Designing a minibinder against a Burkholderiales nucleotidyltransferase

A leucine on one of the target's helices, with a methionine beside it, marked the binding site on this Burkholderiales nucleotidyltransferase. Nearby lay an arginine and several acidic side chains. The minibinder had 66 residues and faced this surface with its first helix, its second helix and the loop that followed. Every structure and binding outcome described here was computed rather than measured.

Target sequence: MRPSEALFRYRSQIREIALRHRVSSVRVFGSALHGDDTADSDLDLLEEPTAQTTLMDIGAIRFELKQLLGMEVDVLTPNSLPAAFWDQVARGDGRMSRAHPLRV

Starting binder sequence: PLTPLEMHFLVEYFERRVRRLKIPLSKEEIKDFIKELFRKDPNIFSMIISDEDLEELVKEIYEKQQ

Folding the sequences together gives this model.
């Protein structure tokens, strides 16, 4: 199963698991967003942390989603990569906002 | 000191962050990257990490890069 198919089929469960932990939003980016993913691709998620978010929250989200989906999940926060990388991700996705369609 | 579970999550977190850079890093570069992320996300990385734990984390990330 490709990450894009998992996102389509399990959108509500992905949202529930992510927001069960102390994050304020979850977005998807990368190959699953663009539709050029393969069965070997990771599901790339961008989590917005709160003041209470800890490493344990990030780890739990990743672990629980791997258990649900049977695939590798990469859970990032806005500060986890260099600013130049986020500029590329923002240009490439444009649609990862929490506002709607790829939101959980 | 870090618990075994905390060390596991740190290793998994940072190996993925380093892998996304798509260039191999030296141990010193990995250490600098960890310190930068600890500084940027102090709430997520609120644990106190000893120099010994930091060196172990760097070693494991470096080995997984190879």
């Amino acid at each position: 199963m490709r990450p894009s198919e998992a996102l389509f089929r399990y959108r509500s469960q992905i949202r529930e698991i992510a927001l069960r932990h102390r994050v304020s939003s979850v977005r998807v980016f990368g190959s699953a967003l663009h539709g050029d993913d393969t069965a070997d691709s990771d599901l790339d998620l961008l989590e917005e942390p709160t003041a209470q978010t800890t490493l344990m929250d990030i780890g739990a989200i990743r672990f629980e989603l791997k258990q649900l989906l049977g695939m590798e999940v990469d859970v990032l926060t806005p500060n986890s990569l260099p600013a130049a990388f986020w500029d590329q991700v923002a240009r490439g996705d444009g649609r990862m906002s929490r506002a709607h369609p790829l939101r959980v | 000191p870090l618990t075994p579970l905390e060390m596991h999550f740190l290793v998994e977190y940072f190996e993925r962050r380093v892998r996304r850079l798509k260039i191999p890093l030296s141990k010193e570069e990995i250490k600098d990257f960890i310190k930068e992320l600890f500084r940027k996300d102090p709430n997520i990385f609120s644990m106190i990490i000893s120099d010994e734990d930091l060196e172990e984390l760097v070693k494991e990330i470096y080995e997984k890069q190879q």

Each round made substitutions in the binder and compared the variant with the parent sequence, the best design up to that point.

Round 1. R20K, L37Y and I44L were combined. Binder R20, in helix 1, had formed salt bridges with target D44 and D74 and touched F29; L37, in helix 2, had rested on target S80. Loop residue I44 had contacted target P49, T53, L55 and T77, with a backbone hydrogen bond to L55. The predicted annotation was strongly affinity-enhancing, and the variant became the parent sequence. K20 paired with target D42, Y37 stayed on S80, and L44 exchanged P49 for T54 while keeping its backbone bond. Binder F45 also reached target L55. Better nonpolar enclosure of that leucine may have helped, although no substitution was tested alone.

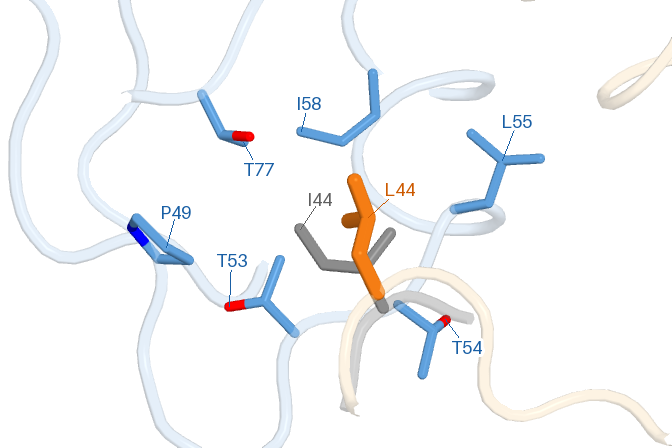
I44L beside target T53, T54, L55 and T77, with the old side chain gray, the new one orange and target residues blue. Throughout, dashed lines are the polar contacts of just the one model drawn; the text follows the consensus of the predictions, so the two can differ.

Round 2. L5E and L44I altered a helix 1 leucine lying against target M56 and the loop leucine at target L55. Predicted affinity, with the parent sequence as reference, decreased sharply. No reliable binding pose emerged. Isoleucine 44 had permitted a pose in the starting design, so a charge placed against the nonpolar methionine was the likelier cause.

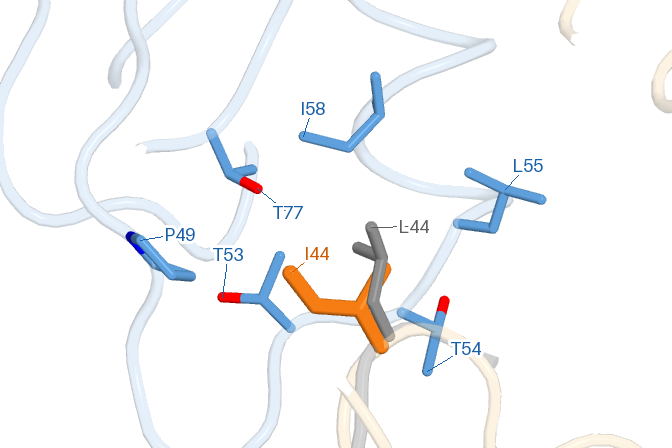
L44I near target T53, T54, L55 and I58.

Round 3. F9Y and R16Q both fell in helix 1. F9 had covered target L55, M56 and G59, while R16 had paired with target D42, E72 and D74 but lain close to the positive R62. Modelled affinity after these substitutions improved, and both were carried forward. Y9 kept the ring's contacts, and Q16 hydrogen-bonded to target R62 and the V73 backbone. Binder R19 and K20 gained salt bridges to target D42 and D44, respectively. Relief of charge repulsion was a possible contributor, but it could not be separated from the effect of the tyrosine.

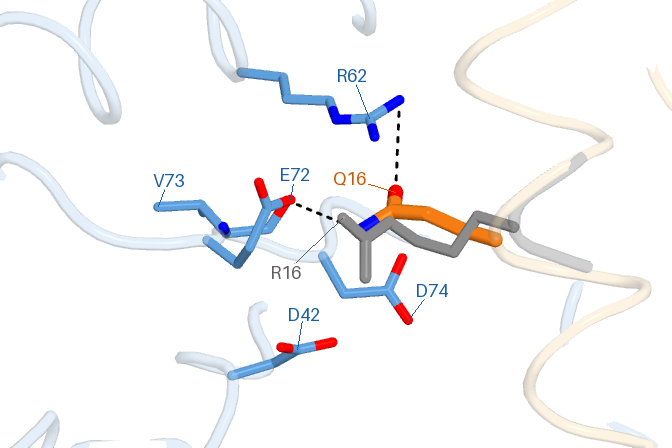
R16Q among target D42, R62, E72, V73 and D74.

Round 4. H8F, Q16R, R19K and D53R were introduced. Binder Q16 had bonded to target R62 and V73, and R19 to target D42; H8 in helix 1 and D53 in helix 3 had no steady partners. The computed annotation was affinity-reducing, so the parent sequence stood. R16 recovered its acidic partners along with its proximity to R62, while F8, K19 and R53 made no lasting contact. Losing the salt bridge from position 19 may have contributed.

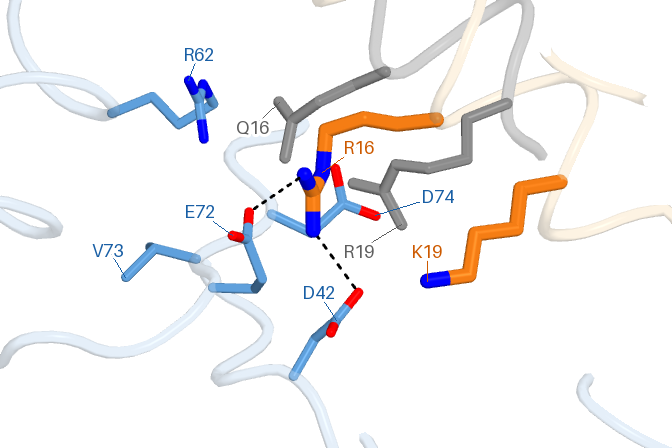
Q16R and R19K near target D42, R62, E72 and D74.

Round 5. Q16E and R17K changed the glutamine bonded to target R62 and V73, and the adjacent arginine, which had paired with target D74 and leaned on L76. Relative to the parent sequence, expected affinity decreased greatly. The variant could not be placed with confidence. Glutamate may have been repelled by target E72 and D74, and lysine may have substituted poorly for arginine's broad guanidinium group.

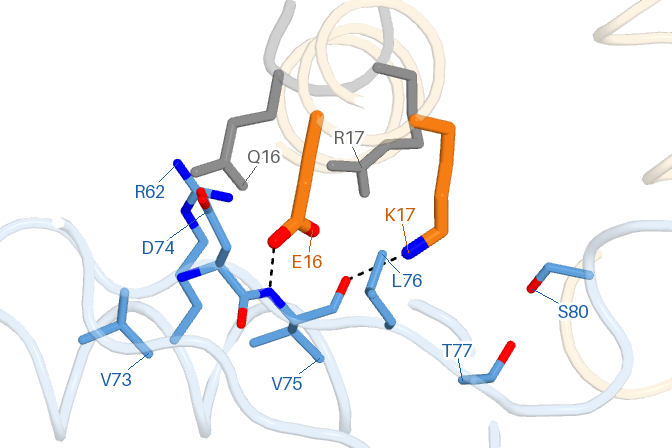
Q16E and R17K near target R62, D74 and L76.

Round 6. Q16R was combined with R39K, N43Q and I48A. Binder Q16 had bonded to target R62 and V73, and loop residue N43 had only grazed target A51, T53 and T54. R39 in helix 2 and I48 in the loop had lacked steady contacts. Predicted affinity improved, and this variant became the parent sequence. Q43 hydrogen-bonded to the backbone of target T50, A51 and T53, R16 paired with target E72, and binder E6 settled against target M56. Because Q16R had also appeared in the weaker round 4 variant, the longer reach of glutamine 43 offered a more plausible, though unproven, explanation.

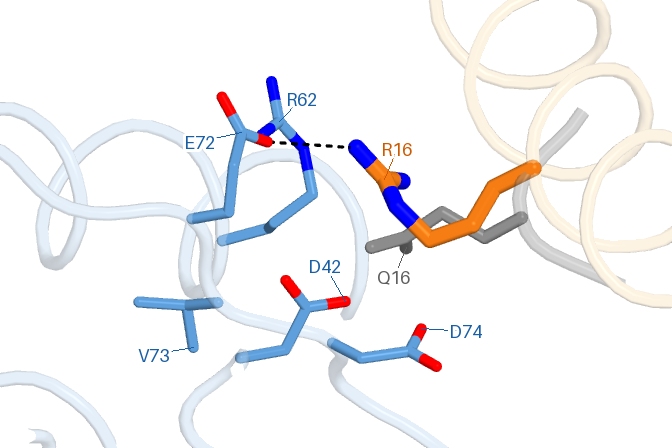
Q16R among target D42, R62, E72, V73 and D74.

Round 7. E12D, R17T and M47L altered the helix 1 salt bridges to target R62 and D74, respectively, and a loop contact with target L55. The predicted annotation was strongly affinity-reducing. D12 kept its bridge, but T17 lay against target L76, S80 and L81 without pairing with D74, and L47 shifted to target M56. New nonpolar contacts along helix 1 apparently did not compensate for the lost charge pair or the changes in the loop.

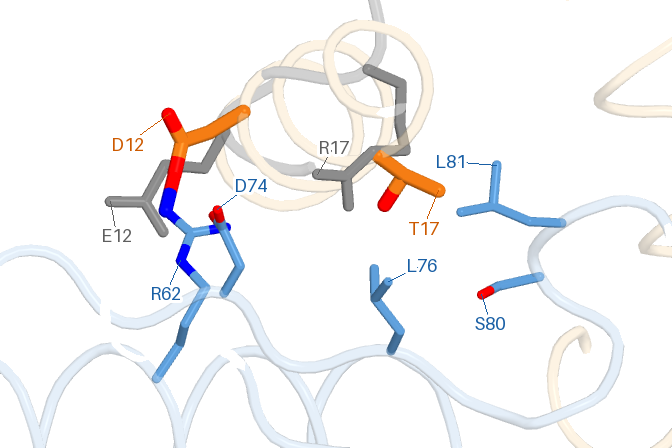
R17T and E12D near target R62, D74, L76 and S80.

Round 8. L5A, E12Y, D41H and L44T replaced residues that had contacted target M56, R62, N79 and L55, respectively. Computed affinity decreased steeply from that of the parent sequence. No dependable pose was found. Shrinking both leucines probably removed nonpolar cover, and tyrosine could not supply the negative charge opposite R62.

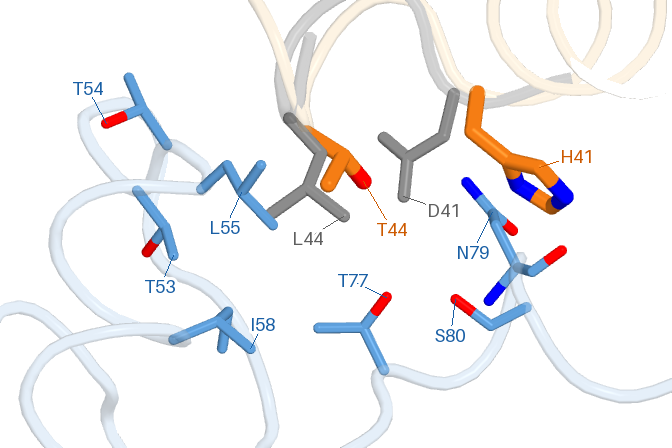
L44T and D41H, overlaid on the earlier design's pose, near target T54, L55 and N79.

Round 9. Y13W, R17N, F45W and S46T were made together. Binder Y13, in helix 1, had touched target L55 and hydrogen-bonded to S80, and R17 had paired with target D74. In the loop, F45 had rested on L55 and S46 had brushed T54. Modelled affinity was greatly reduced. W13 reached target I58 and the V75 backbone, and N17 bonded to S80, but W45 lost steady contact and T46 remained marginal. The salt bridges from position 17 to D74 and from K20 to target D42 disappeared, probably outweighing the additions.

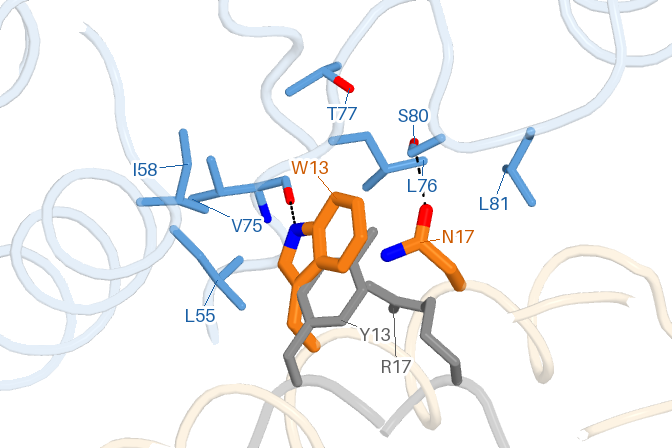
Y13W and R17N near target L55, I58, V75 and S80.

Round 10. E6D and E12A shortened the helix 1 glutamates that had touched target M56 and paired with target R62. The computed annotation was strongly affinity-reducing. D6 no longer held its contact, and A12 scarcely reached R62. Binder L44 also lost its backbone bond to target L55, suggesting that weakening the helix contacts had unsettled the loop.

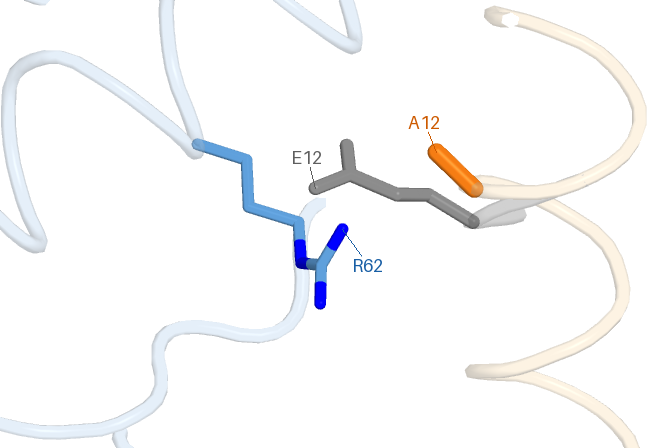
E12A opposite target R62.

Round 11. E6R, K40W and F45V changed the glutamate against target M56, a helix 2 lysine whose backbone bonded to target N79, and the loop ring on target L55. Compared with the parent sequence, predicted affinity decreased markedly. The model gave no trustworthy pose. Valine may have been too short to cover L55, though the charge reversal or the bulky tryptophan could also have been responsible.

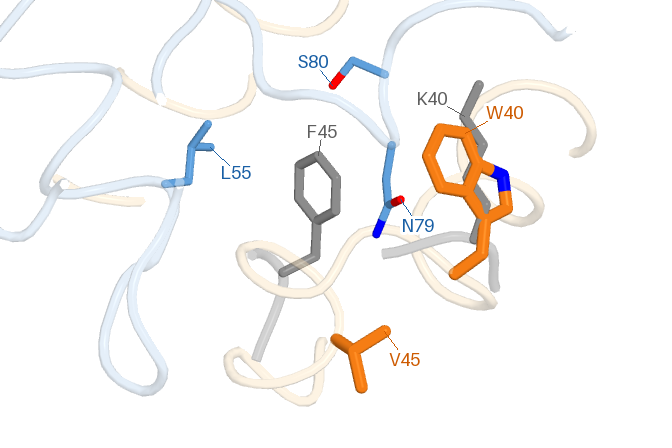
K40W and F45V, overlaid on the earlier design's pose, near target L55, N79 and S80.

Round 12. Y9K, E12I and K20F altered the ring over target L55, M56 and G59, the partner of target R62, and the lysine paired with target D42 and D74. Expected affinity was much reduced. The binder's placement became uncertain. The likely problem was mismatched chemistry, with a charge facing the nonpolar patch and nonpolar groups facing charges.

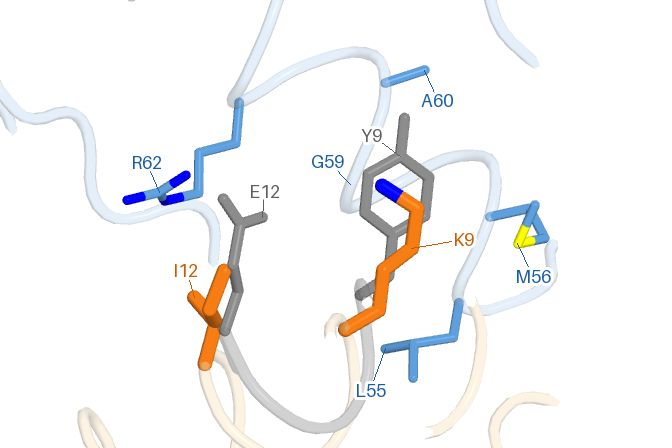
Y9K and E12I near target L55, M56, G59 and R62.

Round 13. Y9Q, Y13L, D41H and L44T replaced both tyrosines and the loop leucine around target L55, along with the aspartate beside target N79. The predicted annotation was strongly affinity-reducing. No convincing pose resulted. Thinner cover over L55 was a reasonable explanation, but D41H and L44T, shared with round 8, might have sufficed.

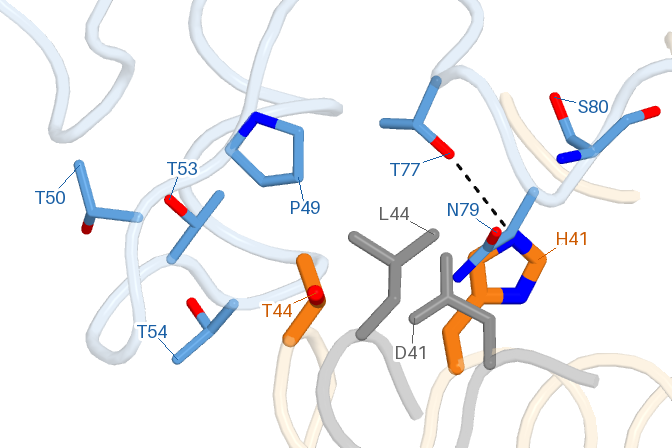
L44T and D41H near target T53, T54, T77 and N79.

Round 14. L10Q and F45E changed a helix 1 residue and a loop residue that had both rested on target L55. Modelled affinity decreased sharply against the parent sequence. The complex could not be reliably predicted. Burying an amide and a carboxylate against leucine would have stripped them of water without offering polar partners, which probably explained the result.

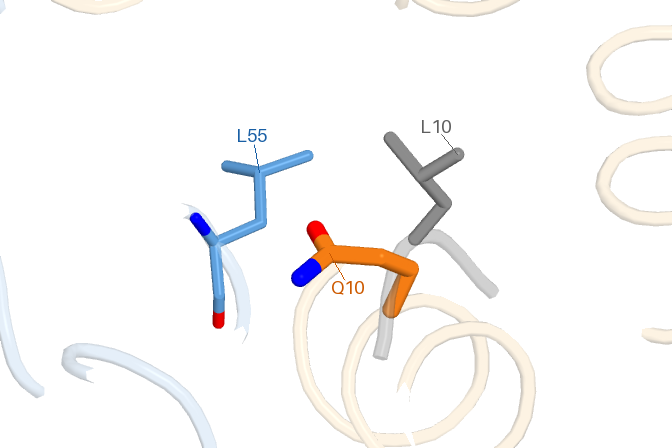
L10Q beside target L55.

Round 15. E12Q, Y13L and Q43W replaced the partner of target R62, the tyrosine at target L55 and S80, and the glutamine bonded to the backbone of target T50, A51 and T53. Computed affinity was greatly reduced. No well-defined pose was obtained. The substitutions removed a charge, a hydroxyl and the amide at position 43, and any of these losses could have mattered.

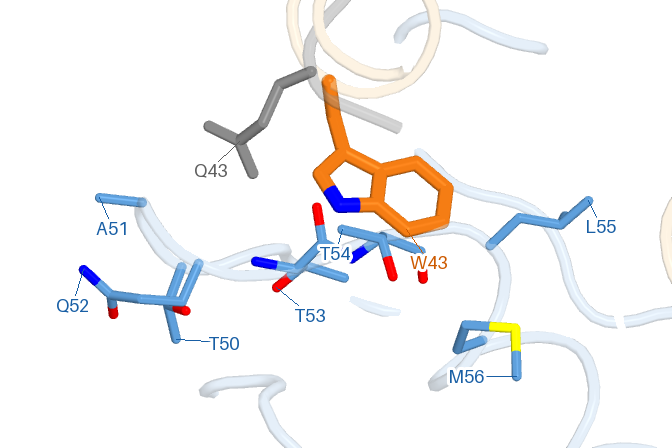
Q43W, overlaid on the earlier design's pose, near target T50, A51 and T53.

Round 16. L5F, R17I and L44I altered the contacts with target M56, with D74 and L76, and with T54 and L55, respectively. The predicted annotation was strongly affinity-reducing. F5 made no steady contact, and I17 lay against target S80 and L81, leaving D74. I44 gained contacts with target P49, T53 and I58, but binder Q43 lost its bonds to the A51 and T53 backbone. Added packing apparently failed to offset the missing polar interactions and the lost cover on M56.

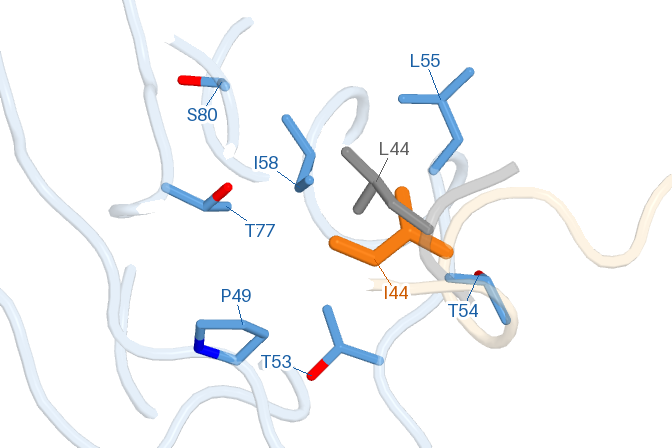
L44I near target P49, T53, L55 and I58.

The best design came from round 6. It carried F9Y, R20K, L37Y, R39K, N43Q, I44L and I48A, with position 16 restored to arginine. Its interface was modelled with confidence, and its predicted binding was far better than that of the starting design.

Final binder sequence: PLTPLEMHYLVEYFERRVRKLKIPLSKEEIKDFIKEYFKKDPQLFSMAISDEDLEELVKEIYEKQQ

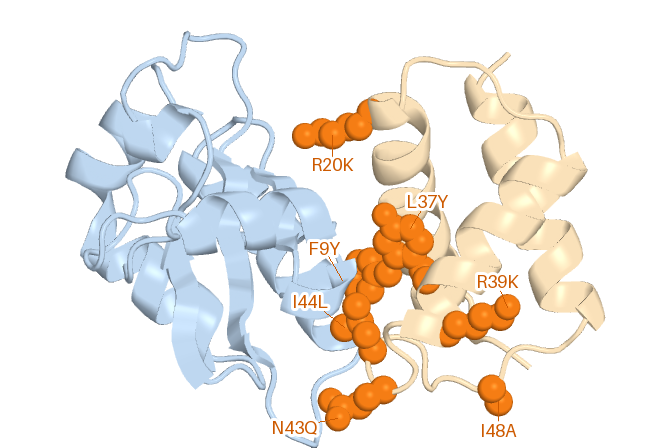
The final complex, with the target pale blue, the binder pale orange and side chains that differ from the start shown as orange spheres.

The predictions favored nonpolar cover over target L55 and M56, supplied by binder L5, Y9, L10, Y13, L44, F45 and M47, with L44 also bonding to the L55 backbone. Around this patch they favored complementary charges: glutamate at binder position 12 opposite target R62, arginine at 17 opposite D74, and lysine at 20 by D42 and D74. Glutamine at 43 suited the backbone of the target's T50 to T53 loop, while either arginine or glutamine at 16 appeared in improved designs. Because substitutions always came in groups, these individual preferences remained inferences. The predictions argued against placing polar or charged groups in the nonpolar cover, shrinking its side chains, or trading the salt bridges at positions 12 and 17 for extra packing.